# Substitutions in a minibinder against a euryarchaeal KH domain protein

The target, a KH domain protein from Euryarchaeota: MEEYMETHVKIPLERIGVVIGKNGEVKKLMEEMGGVELKIGGEDGDVLIKYEAGDLNFLKVKDVLYAIGRGFSPERAIKLFEDDMLMCDTITLTKMTKHDMQRIKGRIIGRDGKMREYMENVTGTMISVYGKTISMIGYPEEINSVKKAIEMLIDGSPHETVYRYLDKEKIKLRRTDLVSQNK

The starting design, a 94-residue minibinder: SEEARRRAEILDRTERYMISNGMSPDDIADLMEKLRKVKDLPLAAKLAFSAAKGSLTLEESFALIDASNNSPEDKAHAKEFIRAFFEALARARA

Predicted starting complex, target first:
């Protein structure tokens, strides 16, 4: 006896087109990969996920939708389907002034995007700075390293100090990565 | 074995996630003891990750475990873990 369940994800209205994709391709891909039915509200950004009771794939679909809503391209977000242990996590900047938020976002991105690029390359993560959030896709240990780097940046640490921290994390993460890929 | 390597990987990554959520060493030790008893580690890890992000309640977690293709004993171990995880998460955020 099949029983269906429902859950909701709110997506910023301006990102709904990205969620649907050209000719509905992104929506269709998520439905196929997640084994779900998606109903997308055109005026309120509400995405209804219909899934079979006992099927866990809807959790990944929620993560993919959330990631797209936080500024990730569909191409990057759907990588969450590649491994059960991949996750998307978010730091929210809502408890500060607009001026402080802009300054902190600038520090996280860095000149010509160099700080964000370095964090991504060192940790093997994908990072999106969108609105009031910084979102990360990666394995839990990689996300932990990025979160600490971002906290240092928020706290005002010099970029040189953050680079040195990341250099040390690179060695640790390389060991973990080899264990995961050793077959 | 490949299964043993996969289990070790999931355990290690879930423990690192507990650390990133600010759980105490005592809570982490307790949770890891319970997690090692769980047969369906991918299920337990997905539930823990979703719980930490606020995407899943305890009741929803139990419903997902009940609907899974696991023995009653294996379901009980998963429920024991996820209940303790929610409690540890609440303590870490208090």
């Amino acid at each position: 006896m099949e029983e269906y369940m429902e859950t909701h994800v709110k997506i910023p209205l301006e990102r709904i087109g990205v969620v649907i994709g050209k000719n509905g391709e992104v929506k269709k891909l998520m439905e196929e990969m997640g084994g779900v039915e998606l109903k997308i509200g055109g005026e309120d950004g509400d995405v209804l996920i219909k899934y079979e009771a006992g099927d866990l794939n809807f959790l990944k679909v929620k993560d993919v939708l959330y990631a797209i809503g936080r500024g990730f391209s569909p191409e990057r977000a759907i990588k969450l389907f590649e491994d059960d242990m991949l996750m998307c996590d978010t730091i929210t900047l809502t408890k500060m002034t607009k001026h402080d938020m802009q300054r902190i976002k600038g520090r996280i991105i860095g000149r010509d995007g160099k700080m964000r690029e370095y964090m991504e390359n060192v940790t093997g993560t994908m990072i999106s700075v969108y609105g009031k959030t910084i979102s990360m896709i990666g394995y839990p240990e990689e996300i932990n390293s990025v979160k600490k780097a971002i906290e240092m940046l928020i706290d005002g640490s010099p970029h040189e100090t953050v680079y040195r921290y990341l250099d040390k994390e690179k060695i640790k993460l390389r060991r973990t990565d080899l264990v995961s890929q050793n077959k | 074995s490949e299964e043993a390597r996969r289990r070790a990987e999931i355990l290690d990554r879930t423990e690192r996630y507990m650390i990133s959520n600010g759980m105490s060493p005592d809570d982490i030790a307790d949770l890891m003891e319970k997690l090692r008893k769980v047969k369906d580690l991918p299920l337990a890890a997905k539930l823990a990750f979703s719980a930490a992000k606020g995407s899943l309640t305890l009741e929803e977690s139990f419903a997902l475990i009940d609907a899974s293709n696991n023995s009653p004993e294996d379901k009980a171990h998963a429920k024991e873990f996820i209940r303790a995880f929610f409690e540890a998460l609440a303590r870490a955020r208090a």

The site combined exposed hydrophobic side chains with several acidic ones. On the target, Leu56 and Asp63 lay in a helix, Asp83, Asp84 and Met85 in a loop, Met87 and Cys88 in a strand, and Pro140, Glu141 and Asn144 in another helix. The starting binder met this surface mainly through helices 1 and 3, with some help from helix 4.

All structures and binding outcomes here were computed, and none was measured.

## Candidate 1: Tyr17Phe

Carrying Tyr17Phe, the binder was predicted to attach about as firmly as the starting design. Either ring at this helix 1 position rested against target Met87 and Pro140, suggesting that the hydroxyl added little in this setting. The starting sequence remained the working design, the best so far and the reference for the next candidate.

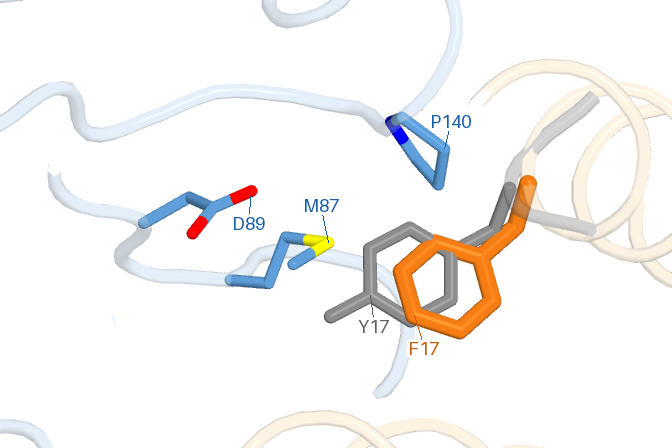
Tyr17Phe, with the old side chain in gray, the new one in orange, and target Met87, Asp89 and Pro140 in blue. Only one of the repeated predictions is pictured each time, with dashes for its possible hydrogen bonds; a bond that most other predictions lack is treated as absent in the text.

## Candidate 2: Lys46Arg and Phe49Ala

Introduced together, Lys46Arg and Phe49Ala severely impaired predicted binding and were dropped. In helix 3, Lys46 had formed a salt bridge with target Asp84, while Phe49 covered target Met85 and Pro140. The variant could not be placed reliably, so its contacts were unknown. Losing a large hydrophobic ring was a plausible cause, but neither substitution was tested alone.

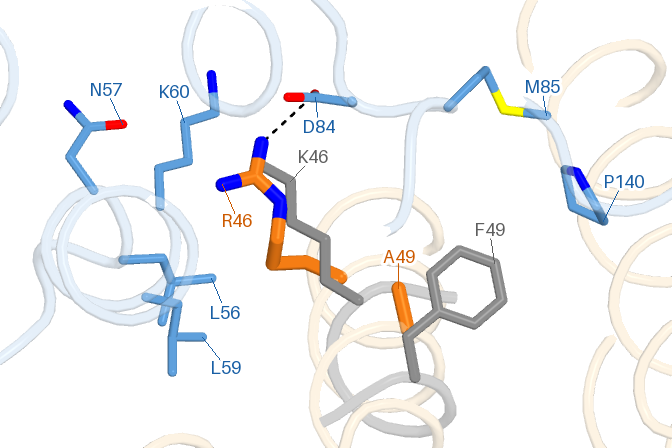
Lys46Arg and Phe49Ala, with target residues including Leu59, Asp84, Met85 and Pro140.

## Candidate 3: Tyr17Lys

The Tyr17Lys variant's predicted affinity fell sharply, and the working design kept its tyrosine. No dependable bound arrangement emerged. Since the ring had lain against target Met87 and Pro140, a flexible, charged lysine was probably a poor match for that nonpolar patch.

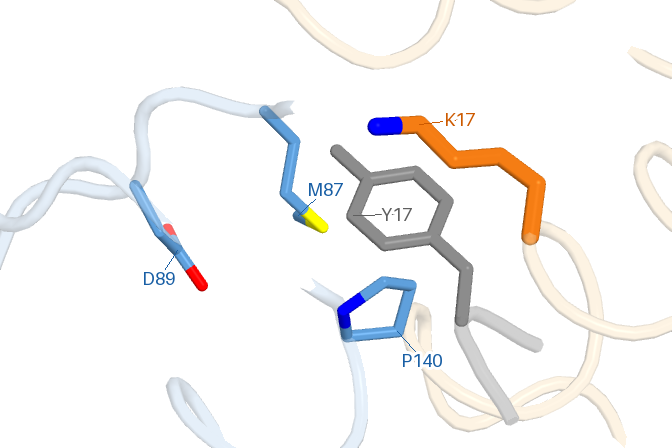
Tyr17Lys beside target Met87, Asp89 and Pro140.

## Candidate 4: Asn21Ser

With Asn21Ser, the binder was expected to attach much more firmly, and this became the working design. Asn21, in helix 1, had made no consistent contact, whereas serine hydrogen-bonded to target Asn144.

The neighbours shifted too. Binder Arg16 gained a salt bridge to target Glu141, binder Tyr17 exchanged target Met87 for Asn144, and binder Arg13 stopped packing against target Pro140 and Glu141. The shorter polar side chain may have let the helix settle more favorably.

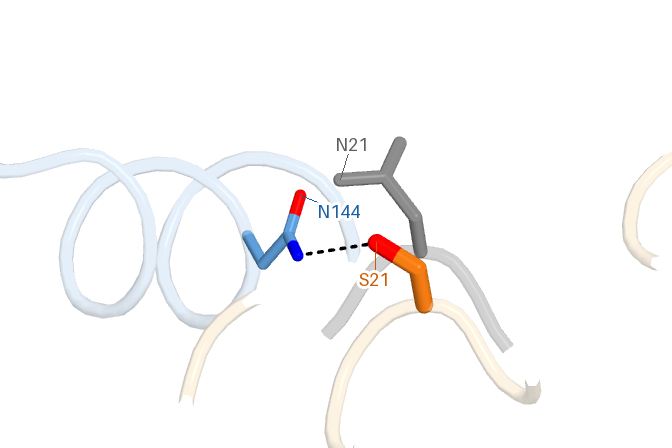
Asn21Ser near target Asn144, with the old binder superimposed on the new pose.

## Candidate 5: Lys46Tyr

On its own, Lys46Tyr had essentially no effect on predicted binding and was not kept. This helix 3 position gave up its salt bridge to target Asp84 and instead lay against target Leu59 and Met87. Binder Lys53 also lost its salt bridge to target Asp63, so the new hydrophobic packing may have only offset the lost charge pairing.

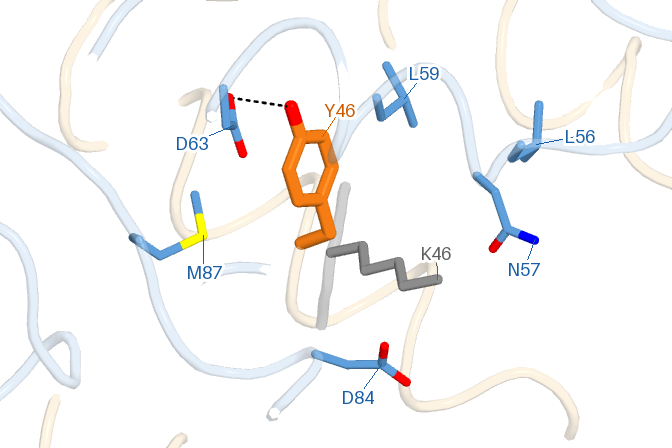
Lys46Tyr among target residues including Leu59, Asp63, Asp84 and Met87.

## Candidate 6: Lys46Tyr and Ser50Gln

The predicted affinity of the Lys46Tyr and Ser50Gln variant increased greatly, and both substitutions entered the working design. Tyr46 again reached target Leu59 and Met87. Along helix 3, binder Pro42 now met target Asp84, binder Ala45 met target Met85, and binder Phe49 left Met85 and touched target Asp89.

Comparison with Lys46Tyr alone showed that Ser50Gln mattered when the tyrosine was present. Its own contacts did not explain why: Ser50 had only grazed target Leu59, and Gln50 had no persistent partner on the target.

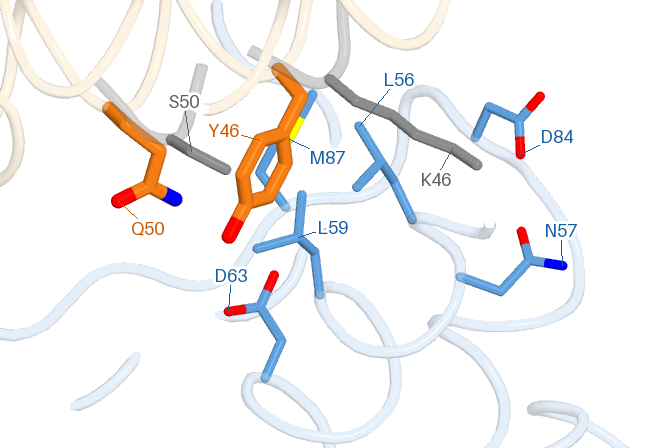
Lys46Tyr and Ser50Gln, with target residues including Leu59, Asp63, Asp84 and Met87.

## Candidate 7: Tyr17Phe

Carrying Tyr17Phe, the updated binder was predicted to attach more firmly, and the substitution was carried forward. Both rings contacted target Pro140 and Asn144, so no new partner accounted for the gain. Perhaps the hydroxyl had become costly to bury in the adjusted interface. The same substitution had been neutral in the starting design, which shows how an outcome can depend on the surrounding sequence.

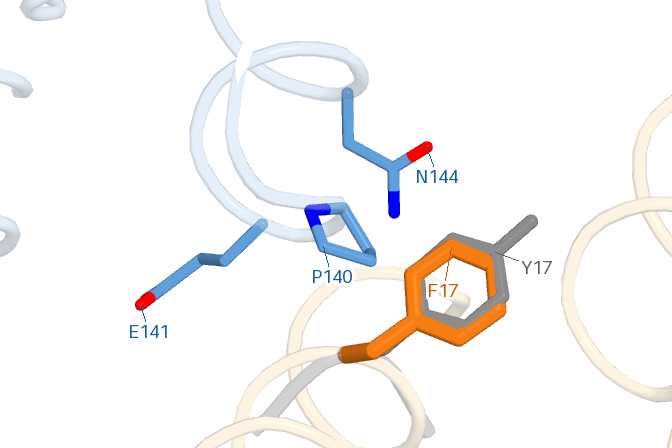
Tyr17Phe beside target Pro140, Glu141 and Asn144.

## Candidate 8: Glu9Met and Ile10Pro

Together, Glu9Met and Ile10Pro left predicted binding about the same and were not adopted. In helix 1, Met9 removed a negative charge near target Asp83 and touched target Met85, while Pro10 kept the isoleucine's contact with Met85. Proline tends to disrupt helices and might have cancelled a benefit from reduced repulsion, but the two effects could not be separated.

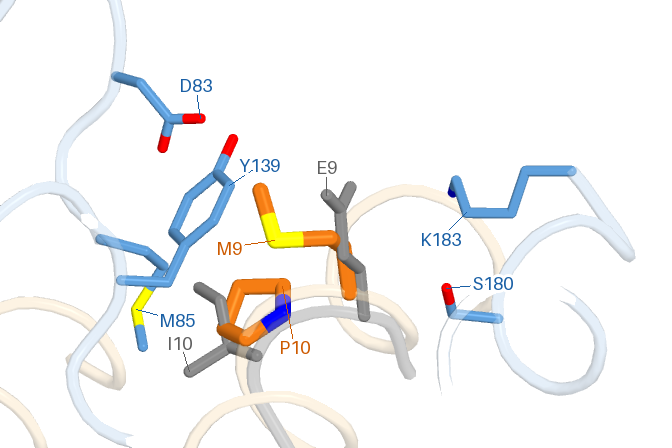
Glu9Met and Ile10Pro, with target residues including Asp83, Met85 and Tyr139.

## Candidate 9: Tyr46Lys

The Tyr46Lys variant's computed affinity dropped steeply, so Tyr46 stayed. Lysine returned to target Asp84 and abandoned target Leu59 and Met87, while binder Phe49 lost target Asp89 and Ile143. A new hydrogen bond from binder Gln50 to target Asp63 evidently did not compensate. Tyrosine had been neutral beside Ser50 but was important here, suggesting that Tyr46 and Gln50 worked as a pair.

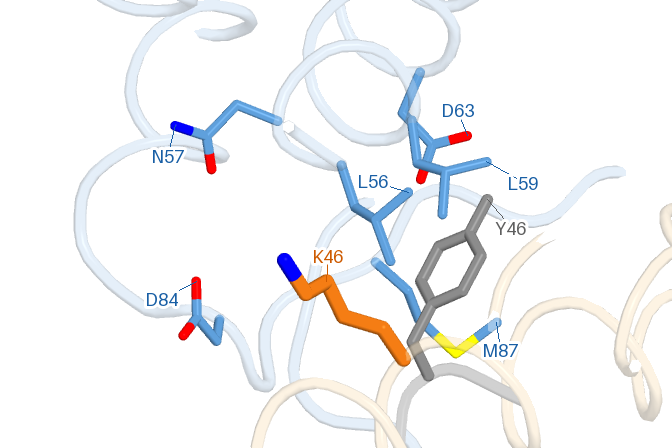
Tyr46Lys among target residues including Leu59, Asp63, Asp84 and Met87.

## Candidate 10: Lys53Phe

With Lys53Phe, the binder was expected to attach less firmly, and the lysine was retained. From helix 3, Lys53 had hydrogen-bonded to the backbone of target Cys88 and rested against target Asp89. Phenylalanine touched target Met87, Asp89, Pro140 and Ile143 but could not donate that hydrogen bond. Binder Phe49 also lost its hold on target Asp89 and Ile143, so the new ring may have competed for surface that was already covered.

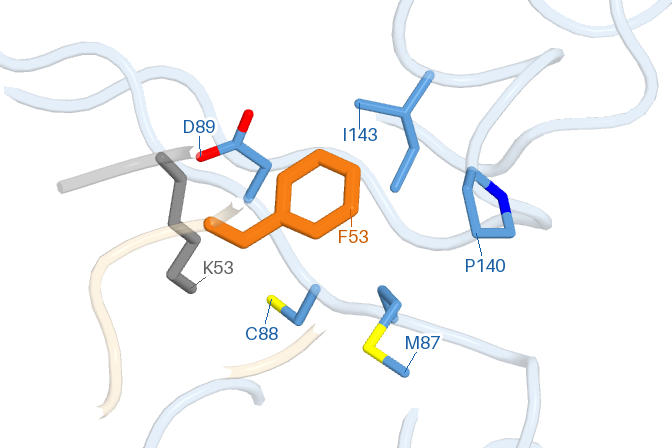
Lys53Phe beside target Met87, Cys88, Asp89, Pro140 and Ile143.

## Candidate 11: Tyr46Arg and Ser68Phe

Introducing Tyr46Arg with Ser68Phe greatly weakened predicted binding, and both were discarded. Where tyrosine had nestled against target Leu59 and Met87, arginine only brushed target Leu59, Lys60 and Asp84. In a binder loop, Phe68 kept the serine's contact with target Leu56 and added target Gly54 and Asp55. The Tyr46Lys result made the missing tyrosine the likelier cause, although Phe68 could not be judged separately.

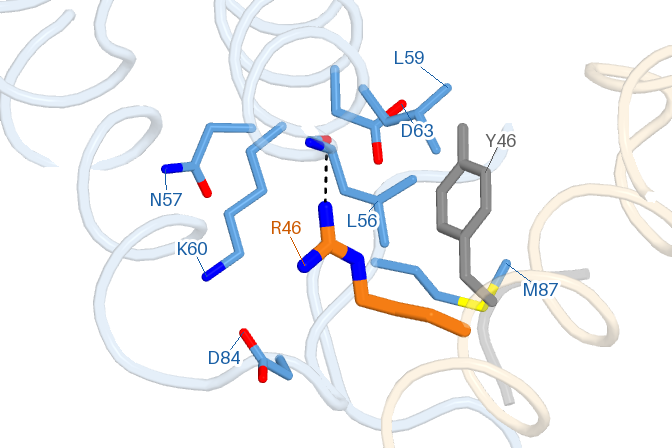
Tyr46Arg among target residues including Leu59, Lys60, Asp84 and Met87.

## Candidate 12: Phe49Leu

The Phe49Leu variant's predicted affinity decreased, so Phe49 remained in helix 3. Leucine still reached target Met87 and Pro140 and picked up target Met85, but it lost target Asp89 and Ile143. Hydrophobicity alone seemed insufficient here, with the broad aromatic ring probably spanning the target's strand and helix better.

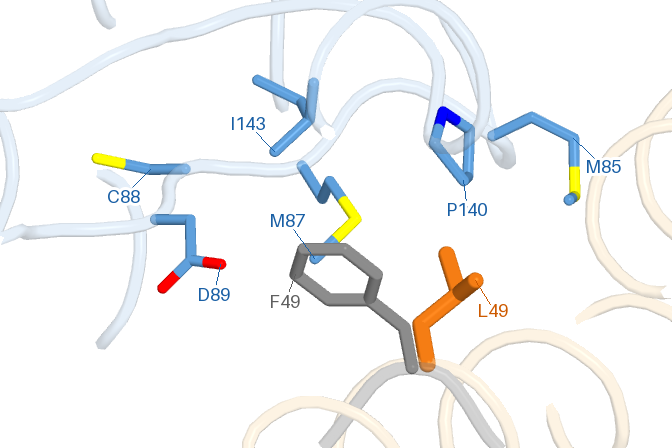
Phe49Leu, with target residues including Met85, Met87, Asp89, Pro140 and Ile143.

## Candidate 13: Arg13Leu

Carrying Arg13Leu, the binder was predicted to hold on about equally well, and the working design was unchanged. Leucine preserved this helix 1 position's packing against target Met85 and Tyr139. That suggested arginine was contributing mostly through its nonpolar stem, with little need for its charge.

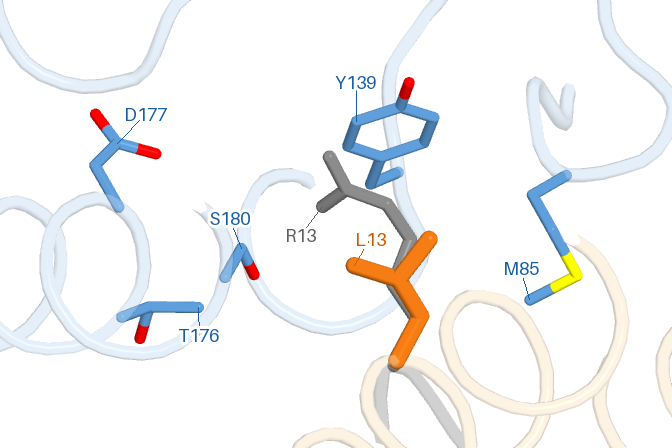
Arg13Leu near target Met85, Tyr139, Thr176, Asp177 and Ser180.

## Candidate 14: Glu9Asp

In this binder, Glu9Asp made no appreciable difference to modelled binding and was left out. Shortening the side chain still left a negative charge close to target Asp83, so any repulsion presumably persisted. New contacts further along helix 1, including a salt bridge from binder Arg16 to target Asp177, brought no net benefit.

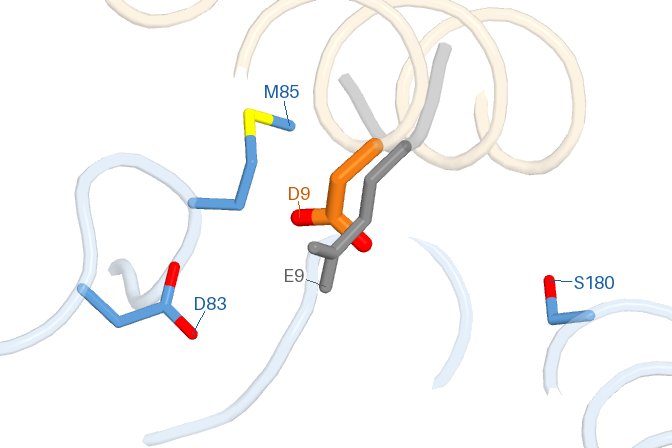
Glu9Asp beside target Asp83, Met85 and Ser180.

## Candidate 15: Ser21His

The Ser21His variant's computed affinity declined, and serine was kept. Histidine touched target Asn144 without reproducing the serine's hydrogen bond, and binder Phe17 lost contact with that residue. The backbone of binder Ser20 gained hydrogen bonds to target Asn144 and Lys148, apparently too little to compensate. With both asparagine and histidine faring worse than serine, position 21 appeared to suit a small hydrogen-bonding group.

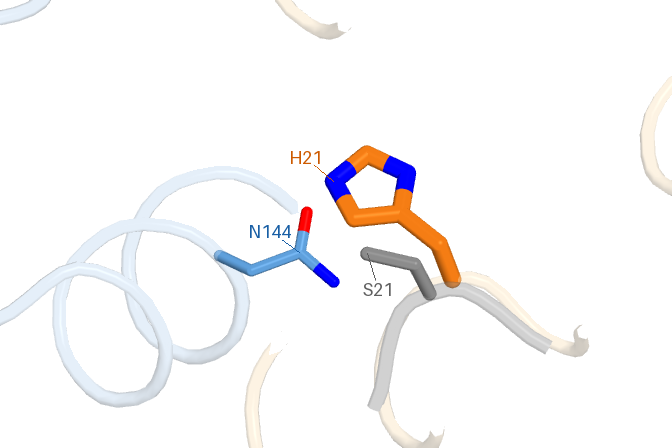
Ser21His next to target Asn144.

## Candidate 16: Ser20Trp

With Ser20Trp, the binder was expected to attach far less firmly, and the substitution was rejected. Ser20, in helix 1, had sat against target Asn144 and hydrogen-bonded to it. Tryptophan instead lay against target Glu141 and Lys172, and binder Ser21 lost its own hydrogen bond to Asn144. The bulky indole probably prevented the close approach that both serines needed.

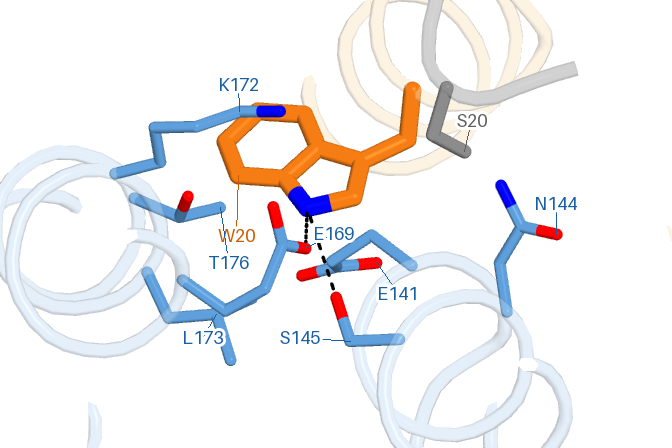
Ser20Trp, with target residues including Glu141, Asn144 and Lys172.

## Candidate 17: Arg16Gln

When introduced into helix 1, Arg16Gln left predicted binding essentially unchanged and was not taken up. Glutamine kept the contacts with target Glu141 and Thr176 and added a hydrogen bond to Thr176. Binder Arg13 formed salt bridges with target Glu141 and Asp177, possibly making up for the removed charge.

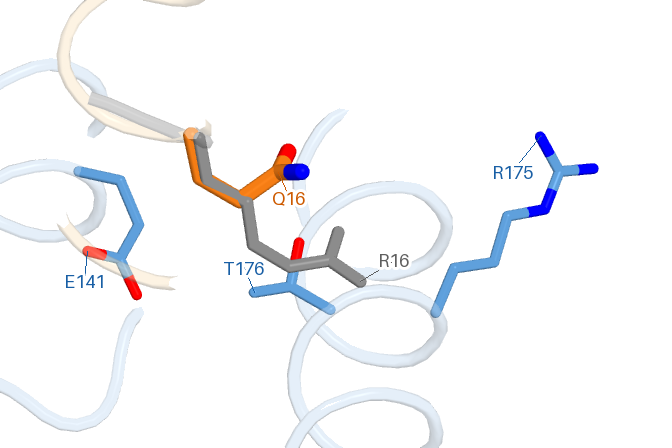
Arg16Gln beside target Glu141, Arg175 and Thr176.

## The final design: Asn21Ser, Lys46Tyr, Ser50Gln and Tyr17Phe

The best design overall was candidate 7, which carried these four substitutions. It was predicted to bind far better than the starting design, and its interface was modelled with confidence.

Final sequence: SEEARRRAEILDRTERFMISSGMSPDDIADLMEKLRKVKDLPLAAYLAFQAAKGSLTLEESFALIDASNNSPEDKAHAKEFIRAFFEALARARA

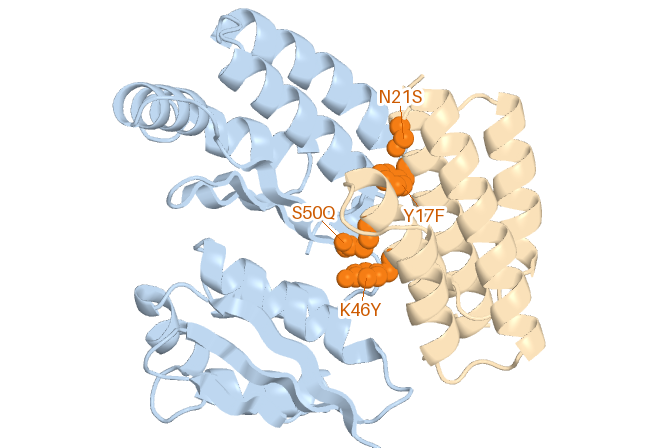
The final complex, with the target in pale blue, the binder in pale orange, and side chains that differ from the start as orange spheres.

## What this target wants from a binder

On binder helix 3, the predictions favored aromatic rings over the target's hydrophobic surface: Tyr46 against Leu59 and Met87, and Phe49 across Met87, Asp89, Pro140 and Ile143. Tyr46 paid off in the company of Gln50, although the glutamine made no lasting contact itself. Position 53 did better with lysine, which could hydrogen-bond to the backbone of target Cys88, than with another ring.

On binder helix 1, they favored Phe17 against target Pro140 and Asn144, followed by small serines at 20 and 21 that hydrogen-bonded to Asn144. Binder positions 9, 10, 13 and 16 tolerated the substitutions tried, without gaining from them.

The changes to avoid in the binder, by these predictions, were lysine at 17, a positive side chain in place of Tyr46, a smaller residue at 49, and bulk at 20 or 21. Larger side chains that found new packing at the expense of an existing hydrogen bond fared worse at 20, 21 and 53 alike.